Mutational analysis of a nanobody modelled against the cysteine-rich VLP from Bacillales

Target sequence: MTCKGCLETVHYTKEEVHALVEEQLLFEENLVDEATYQNRLDECEKCPHLQYETTCGFCGCFVAFRAKLADKECPSPENKRWYKKKGVT

Starting nanobody, numbered sequentially rather than by an antibody scheme: QVQLQESGGGLVQAGGSLRLSCTASGRTSLIRYMGWFRQAPGKEREFVATVRWYDGRTDYADSVKGRFTISRDNAKNTVYLQMNSLKPEDTAVYYCAARWLFGSRSVEDVAYWGQGTQVTVSS

All structures and all gains or losses in binding were computed, and none was checked by experiment.

The first variant combined Y54H in CDR2 with D109Q in CDR3. Tyr54 had rested against target Gln38, while Asp109 formed a salt bridge with target Lys14 but lay near the like-charged Glu53. Predicted affinity increased, and the variant became the reference. His54 retained the Gln38 contact and added a hydrogen bond to target Asp42. Gln109 hydrogen-bonded to Lys14 and packed against Glu53, suggesting relief of charge repulsion, although either mutation could have supplied the gain.

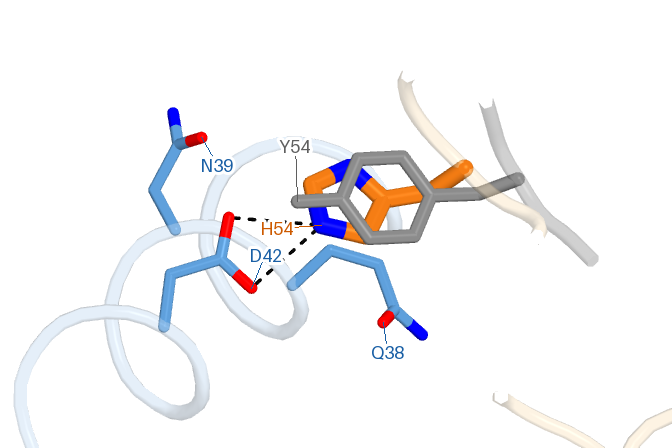
Y54H beside target Gln38, Asn39 and Asp42, with the old side chain in gray, the new one in orange and target residues in blue. Dashes in these pictures mark polar contacts in a single prediction; a bond that most other predictions lack is treated as absent in the text.

W100I and Q109D were next made in CDR3, where Trp100 touched target Val17, His18 and Ala64, and Gln109 lay between target Lys14 and Glu53. Computed binding went down sharply. The pose shifted, Ile100 reached only His18, and Asp109 regained both its salt bridge and its unfavorable proximity to Glu53. Repulsion and reduced packing may both have contributed.

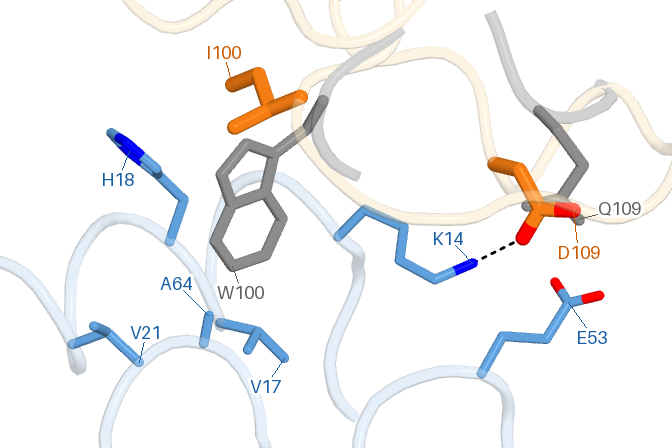
W100I and Q109D with target Lys14, Val17, His18, Val21, Glu53 and Ala64.

Three CDR1 mutations, R27S, L30F and Y33H, replaced residues that respectively paired with target Glu22, packed on His18 and hydrogen-bonded to Glu45. The variant underperformed in silico. Phe30 still met His18, but Ser27 had no stable partner and His33 only grazed Glu45, so the shorter side chains probably sacrificed useful polar contacts.

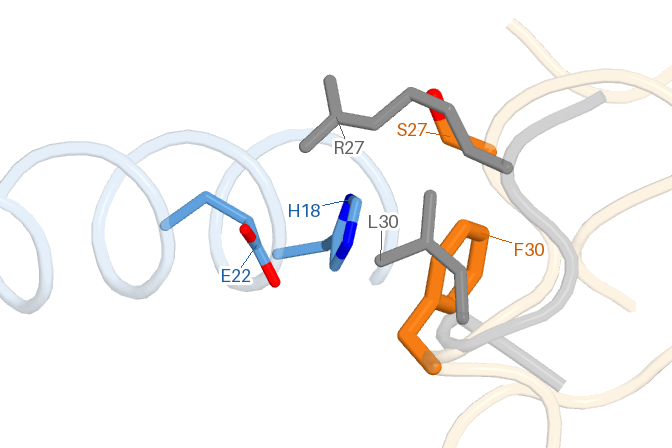
L30F and R27S with target His18 and Glu22.

W100L was then paired with Q109D, again altering the contacts with target Val17, His18 and Ala64 and with Lys14 and Glu53. Predicted affinity decreased, though less than with the isoleucine version. Leu100 touched only His18, and binder Arg99 lost its salt bridge to Glu53. Because both variants carried Asp109, neither isolated the effect of replacing tryptophan.

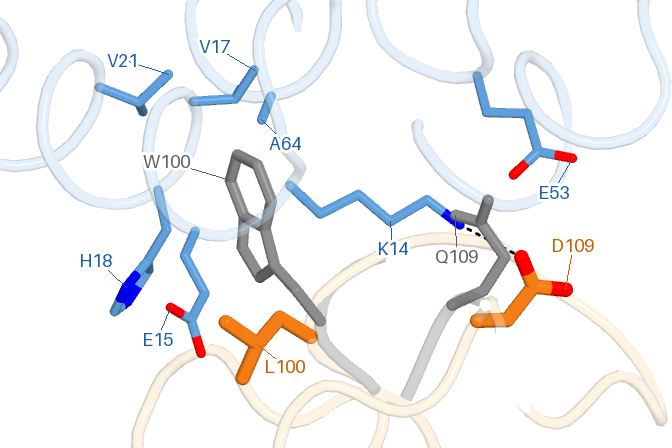
W100L and Q109D with target Lys14, Val17, His18, Glu53 and Ala64.

Another variant carried R99Y, F102N and G103H in CDR3. Arg99 had paired with target Glu53, Phe102 had nestled among target Leu41, Glu45, Leu50, Glu53 and Val63, and the Gly103 backbone had hydrogen-bonded to Glu45. It fell far below the reference in silico. Tyr99 found no lasting partner, His103 merely brushed Glu45, and Asn102 retained only the glutamates. Removing the aromatic ring from its hydrophobic neighbors was a plausible cause.

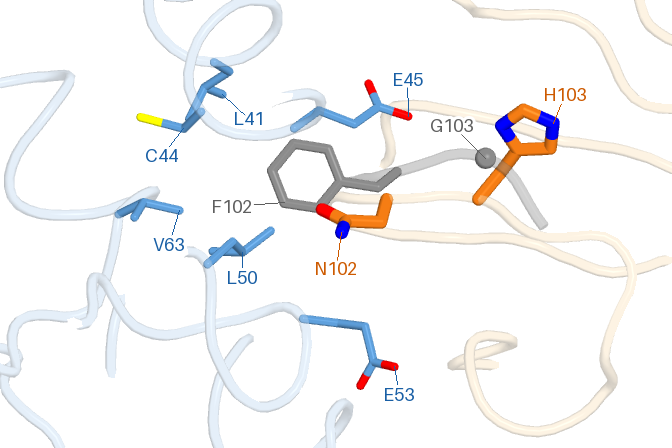
F102N and G103H with target Leu41, Cys44, Glu45, Leu50, Glu53 and Val63.

L101N and F102H changed the leucine lying against target Ala64 and the phenylalanine in the site around target Leu41, Leu50 and Val63. Computed binding dropped steeply. No reliable pose emerged, so new contacts could not be assigned, but two polar side chains would be expected to suit this largely nonpolar patch poorly.

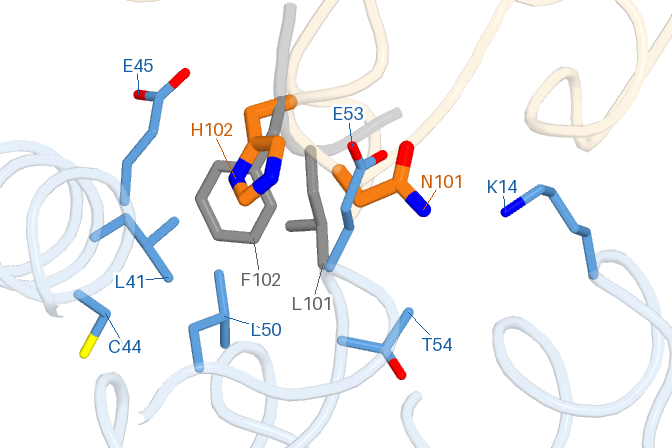
F102H and L101N with target residues including Leu41, Cys44, Leu50 and Thr54.

R99N, W100I and Y112H were introduced together in CDR3. Arg99 had formed the salt bridge to target Glu53, Trp100 had covered target Val17, His18 and Ala64, and Tyr112 had lacked a persistent contact. This variant outperformed the reference in silico and replaced it. Asn99 barely reached target Lys14, Ile100 packed on Val17 and His18, and His112 touched target Glu15 and hydrogen-bonded to His18. Binder Leu30 also gained target Val21 and Leu25. A closer fit along this helix may explain the gain, which could not be assigned to one mutation. Ile100 was evidently acceptable in this setting, with Gln109 retained.

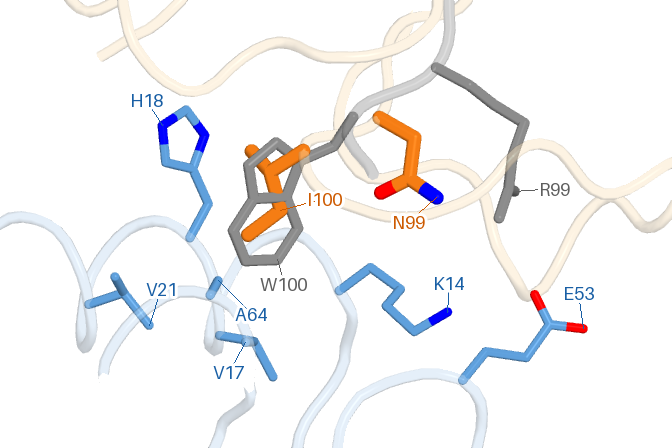
W100I and R99N with target Lys14, Val17, His18, Val21, Glu53 and Ala64.

L101T alone altered a side chain then in contact with target Thr54 and Ala64. Predicted affinity was essentially unchanged, and Leu101 was kept. Thr101 packed on target Leu41 and Ala64 and hydrogen-bonded to the Glu53 backbone, while binder Ser104 also bonded to Glu53. These polar interactions may have offset the smaller hydrophobic surface.

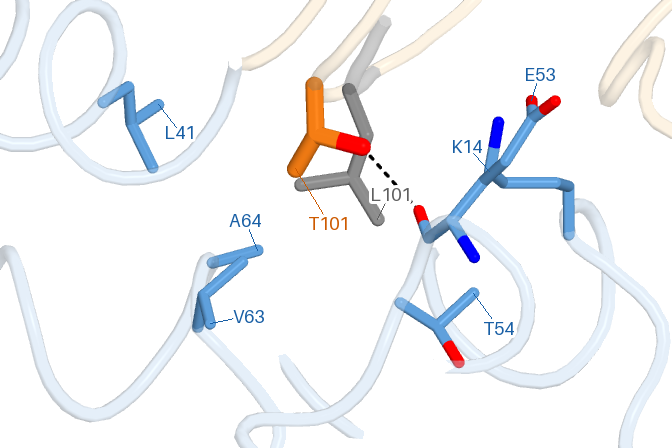
L101T with target Lys14, Leu41, Glu53, Thr54, Val63 and Ala64.

A111L enlarged a CDR3 residue that sat against target Lys14. Computed binding went down. Leu111 only skimmed target Glu15, and although some hydrogen bonds appeared elsewhere, binder Arg27 and Leu30 lost packing on target Glu22, Val21 and Leu25. The extra bulk may have eased the nanobody away from this helix.

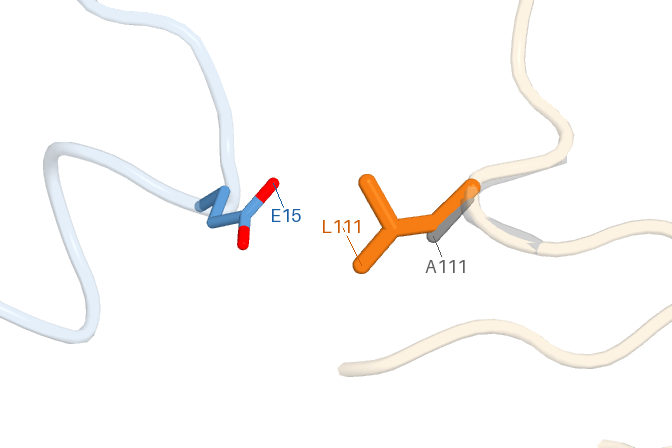
A111L near target Glu15, with the earlier binder superimposed on the new pose.

S29Y, L101N and Q109N were combined next. Ser29 in CDR1 had scarcely touched target Glu22, Leu101 had packed on target Thr54 and Ala64, and Gln109 had engaged target Lys14 and Glu53. A large decrease in predicted affinity followed, with no dependable pose. The cause was unresolved, although both variants containing Asn101 had now lost a defined pose, perhaps because its amide packs less well than leucine or threonine.

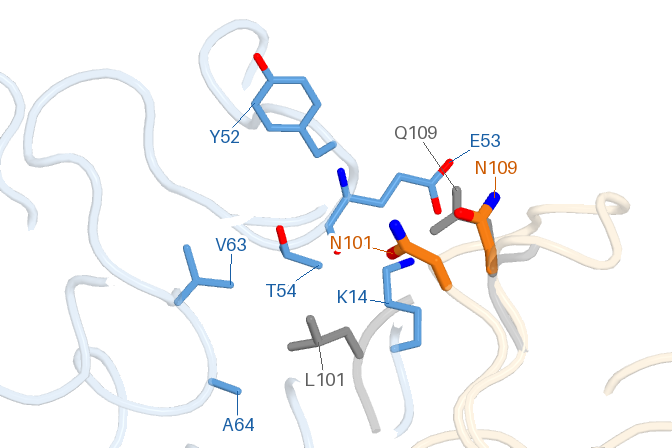
L101N and Q109N on the earlier design's pose, with target Lys14, Tyr52, Glu53, Thr54, Val63 and Ala64.

The single mutation Y33N replaced a CDR1 tyrosine that hydrogen-bonded to target Glu45. It underperformed markedly in silico, and the complex could not be modelled with confidence. Asparagine was probably too short to reach Glu45, and the missing ring may also have supported the neighboring binder loops.

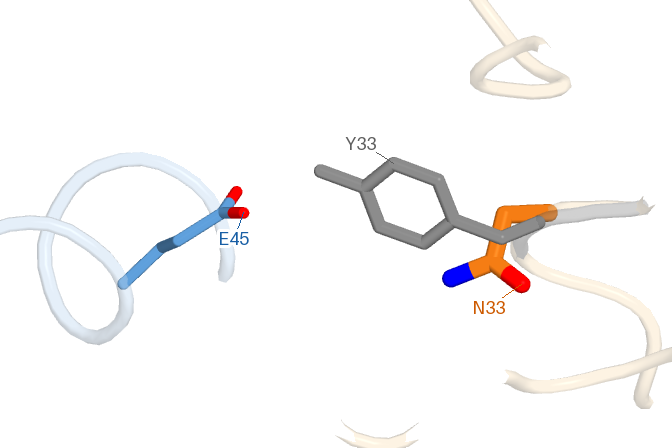
Y33N on the earlier design's pose, with target Glu45.

R32P was tested with Q109D. Arg32 in CDR1 had hydrogen-bonded to target Gln38, packed on Leu41 and formed salt bridges with Asp42 and Glu45, while Gln109 contacted target Lys14 and Glu53. Computed binding fell substantially, and no credible pose was obtained. Proline cannot supply arginine's charge or reach and restricts the backbone, but Asp109 may have shared the responsibility.

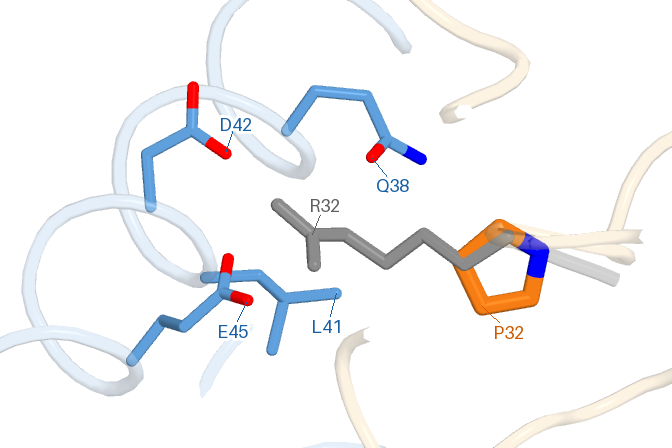
R32P on the earlier design's pose, with target Gln38, Leu41, Asp42 and Glu45.

Q109R on its own placed a positive charge where glutamine had hydrogen-bonded to target Lys14 and packed on Glu53. Predicted affinity decreased. Arg109 made a backbone hydrogen bond with Lys14 and touched Glu53 without forming a salt bridge, while binder Leu30 lost target Leu25. Together with the aspartate variants, this suggested that a position flanked by opposite charges is best served by a neutral side chain.

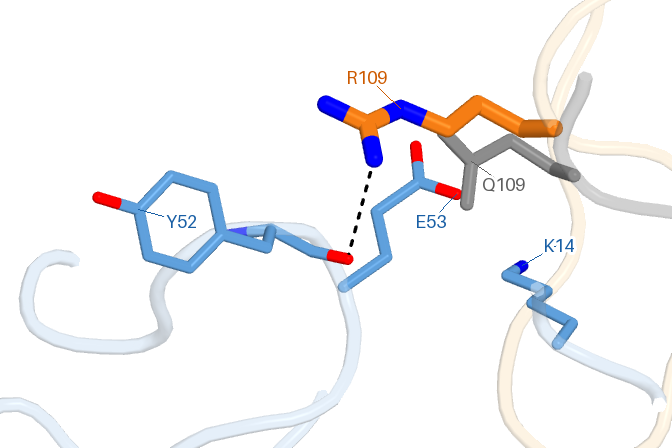
Q109R with target Lys14, Tyr52 and Glu53.

L101R, F102Y and S104E followed in CDR3. Leu101 had contacted target Thr54 and Ala64, Phe102 had occupied the site lined by target Leu41, Cys44, Leu50 and Val63, and Ser104 had lightly touched target Glu53. The variant greatly underperformed in silico and yielded no trustworthy pose. A charge and a hydroxyl in the hydrophobic patch, or a new acid beside Glu53, could each have been disruptive.

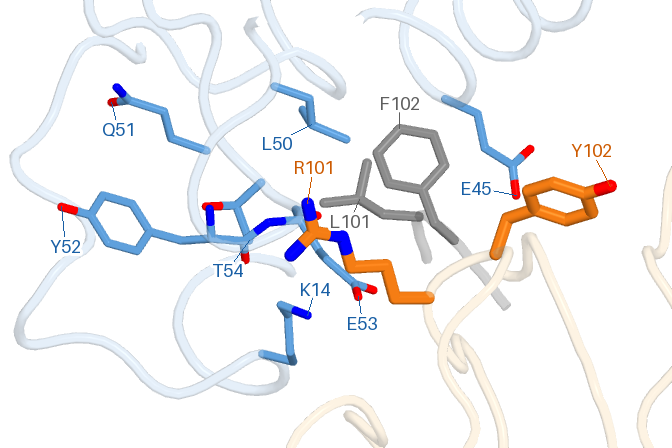
L101R and F102Y on the earlier design's pose, with target residues including Glu45, Leu50, Glu53 and Thr54.

G103H, previously part of a triple mutant, was examined alone, at a point where Gly103 only grazed target Glu45. Computed binding went up, and this variant became the reference. His103 made no steady contact with the target, and binder Arg32, Tyr33 and Arg52 lost their polar links to Glu45. The contacts therefore did not explain the gain, although replacing a flexible glycine might have steadied CDR3.

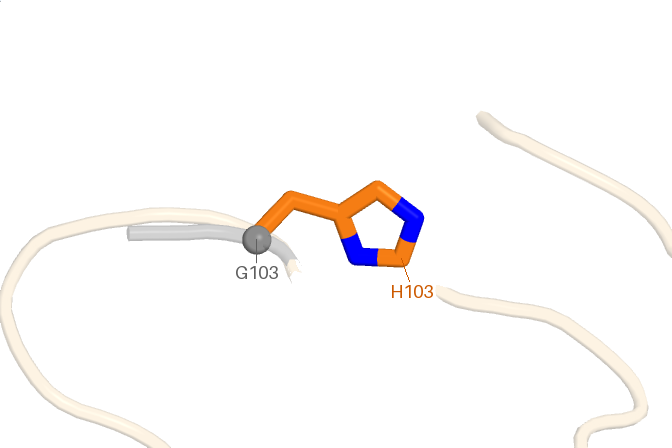
G103H, with no target residue close enough to be drawn.

R27D, I100L and A111N were made on this background. Arg27 had packed on target Glu22 and made a backbone hydrogen bond with His18, Ile100 had touched target Lys14, Val17 and His18, and Ala111 had abutted Lys14. Predicted affinity decreased considerably. Asn111 kept its contact, but Asp27 disengaged, Leu100 retained only His18, and binder Leu30 lost target Val21, Leu25 and Tyr37. An acid near Glu22 and thinner hydrophobic packing were likely contributors, and restored bonds to target Glu45 did not compensate.

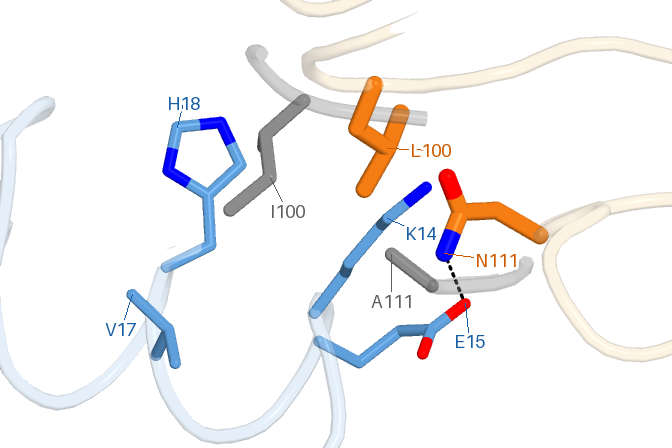
I100L and A111N with target Lys14, Glu15, Val17 and His18.

A further variant carried R27N, I31R and L101I. Arg27 had engaged target His18 and Glu22, Ile31 in CDR1 had just brushed His18, and Leu101 had spanned target Lys14, Leu41, Thr54, Val63 and Ala64. Computed binding went down by a wide margin. Asn27 hydrogen-bonded to Glu22, Arg31 found no stable partner, and Ile101 kept only Ala64. Lost packing may have mattered, but branching near the backbone was an insufficient explanation, since threonine had been tolerated at 101.

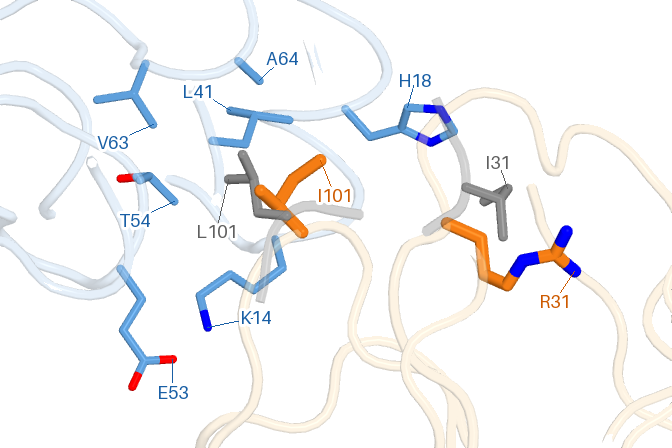
L101I and I31R with target residues including His18, Leu41, Thr54, Val63 and Ala64.

S104I and H112P changed a serine at the edge of target Glu53 and a histidine that packed against and hydrogen-bonded to target His18. The variant fell well short of the reference in silico, with no reliable pose. Proline would remove that side-chain hydrogen bond and could distort the base of CDR3, though the effect of Ile104 was not separated.

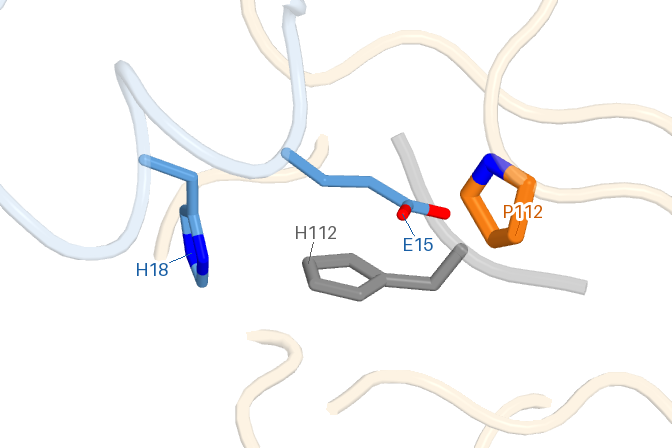
H112P with target Glu15 and His18.

The best design overall was the reference established by G103H, which also carried Y54H, R99N, W100I, D109Q and Y112H. It far outperformed the starting nanobody in silico, and its interface was modelled with confidence.

Final sequence: QVQLQESGGGLVQAGGSLRLSCTASGRTSLIRYMGWFRQAPGKEREFVATVRWHDGRTDYADSVKGRFTISRDNAKNTVYLQMNSLKPEDTAVYYCAANILFHSRSVEQVAHWGQGTQVTVSS

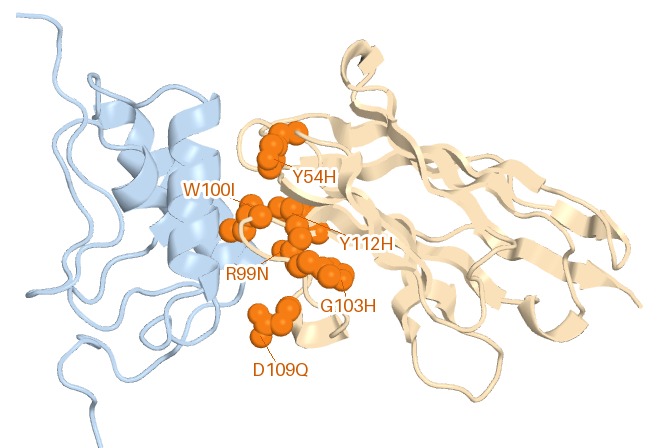
The final complex, with the target in pale blue, the binder in pale orange and side chains differing from the start as orange spheres.

The predictions favored a hydrophobic center, with binder Phe102 among target Leu41, Cys44, Leu50 and Val63, and Leu101 beside it against Thr54 and Ala64. Threonine was an acceptable alternative at 101. Along the target helix from Lys14 to Leu25, they favored nonpolar packing by binder Leu30 and Ile100, a small residue at 111, His112 bonded to His18, and Arg27 beside Glu22. The acidic region around target Asp42 suited binder Arg32 and Arg52, with His54 hydrogen-bonding to nearby Gln38. Neutral Gln109 was preferred between target Lys14 and Glu53. Tyr33 and His103 were also favored, although neither held a steady target contact in the final model.

Among single mutations, the predictions argued against asparagine at 33, leucine at 111 and arginine at 109. Evidence from combined mutations, which was less specific, disfavored aspartate at 109, polar replacements at 102, asparagine or arginine at 101, loss of Arg27, and proline at 32 or 112. Additional bonds to target Glu45 were not in themselves a sign of higher predicted affinity.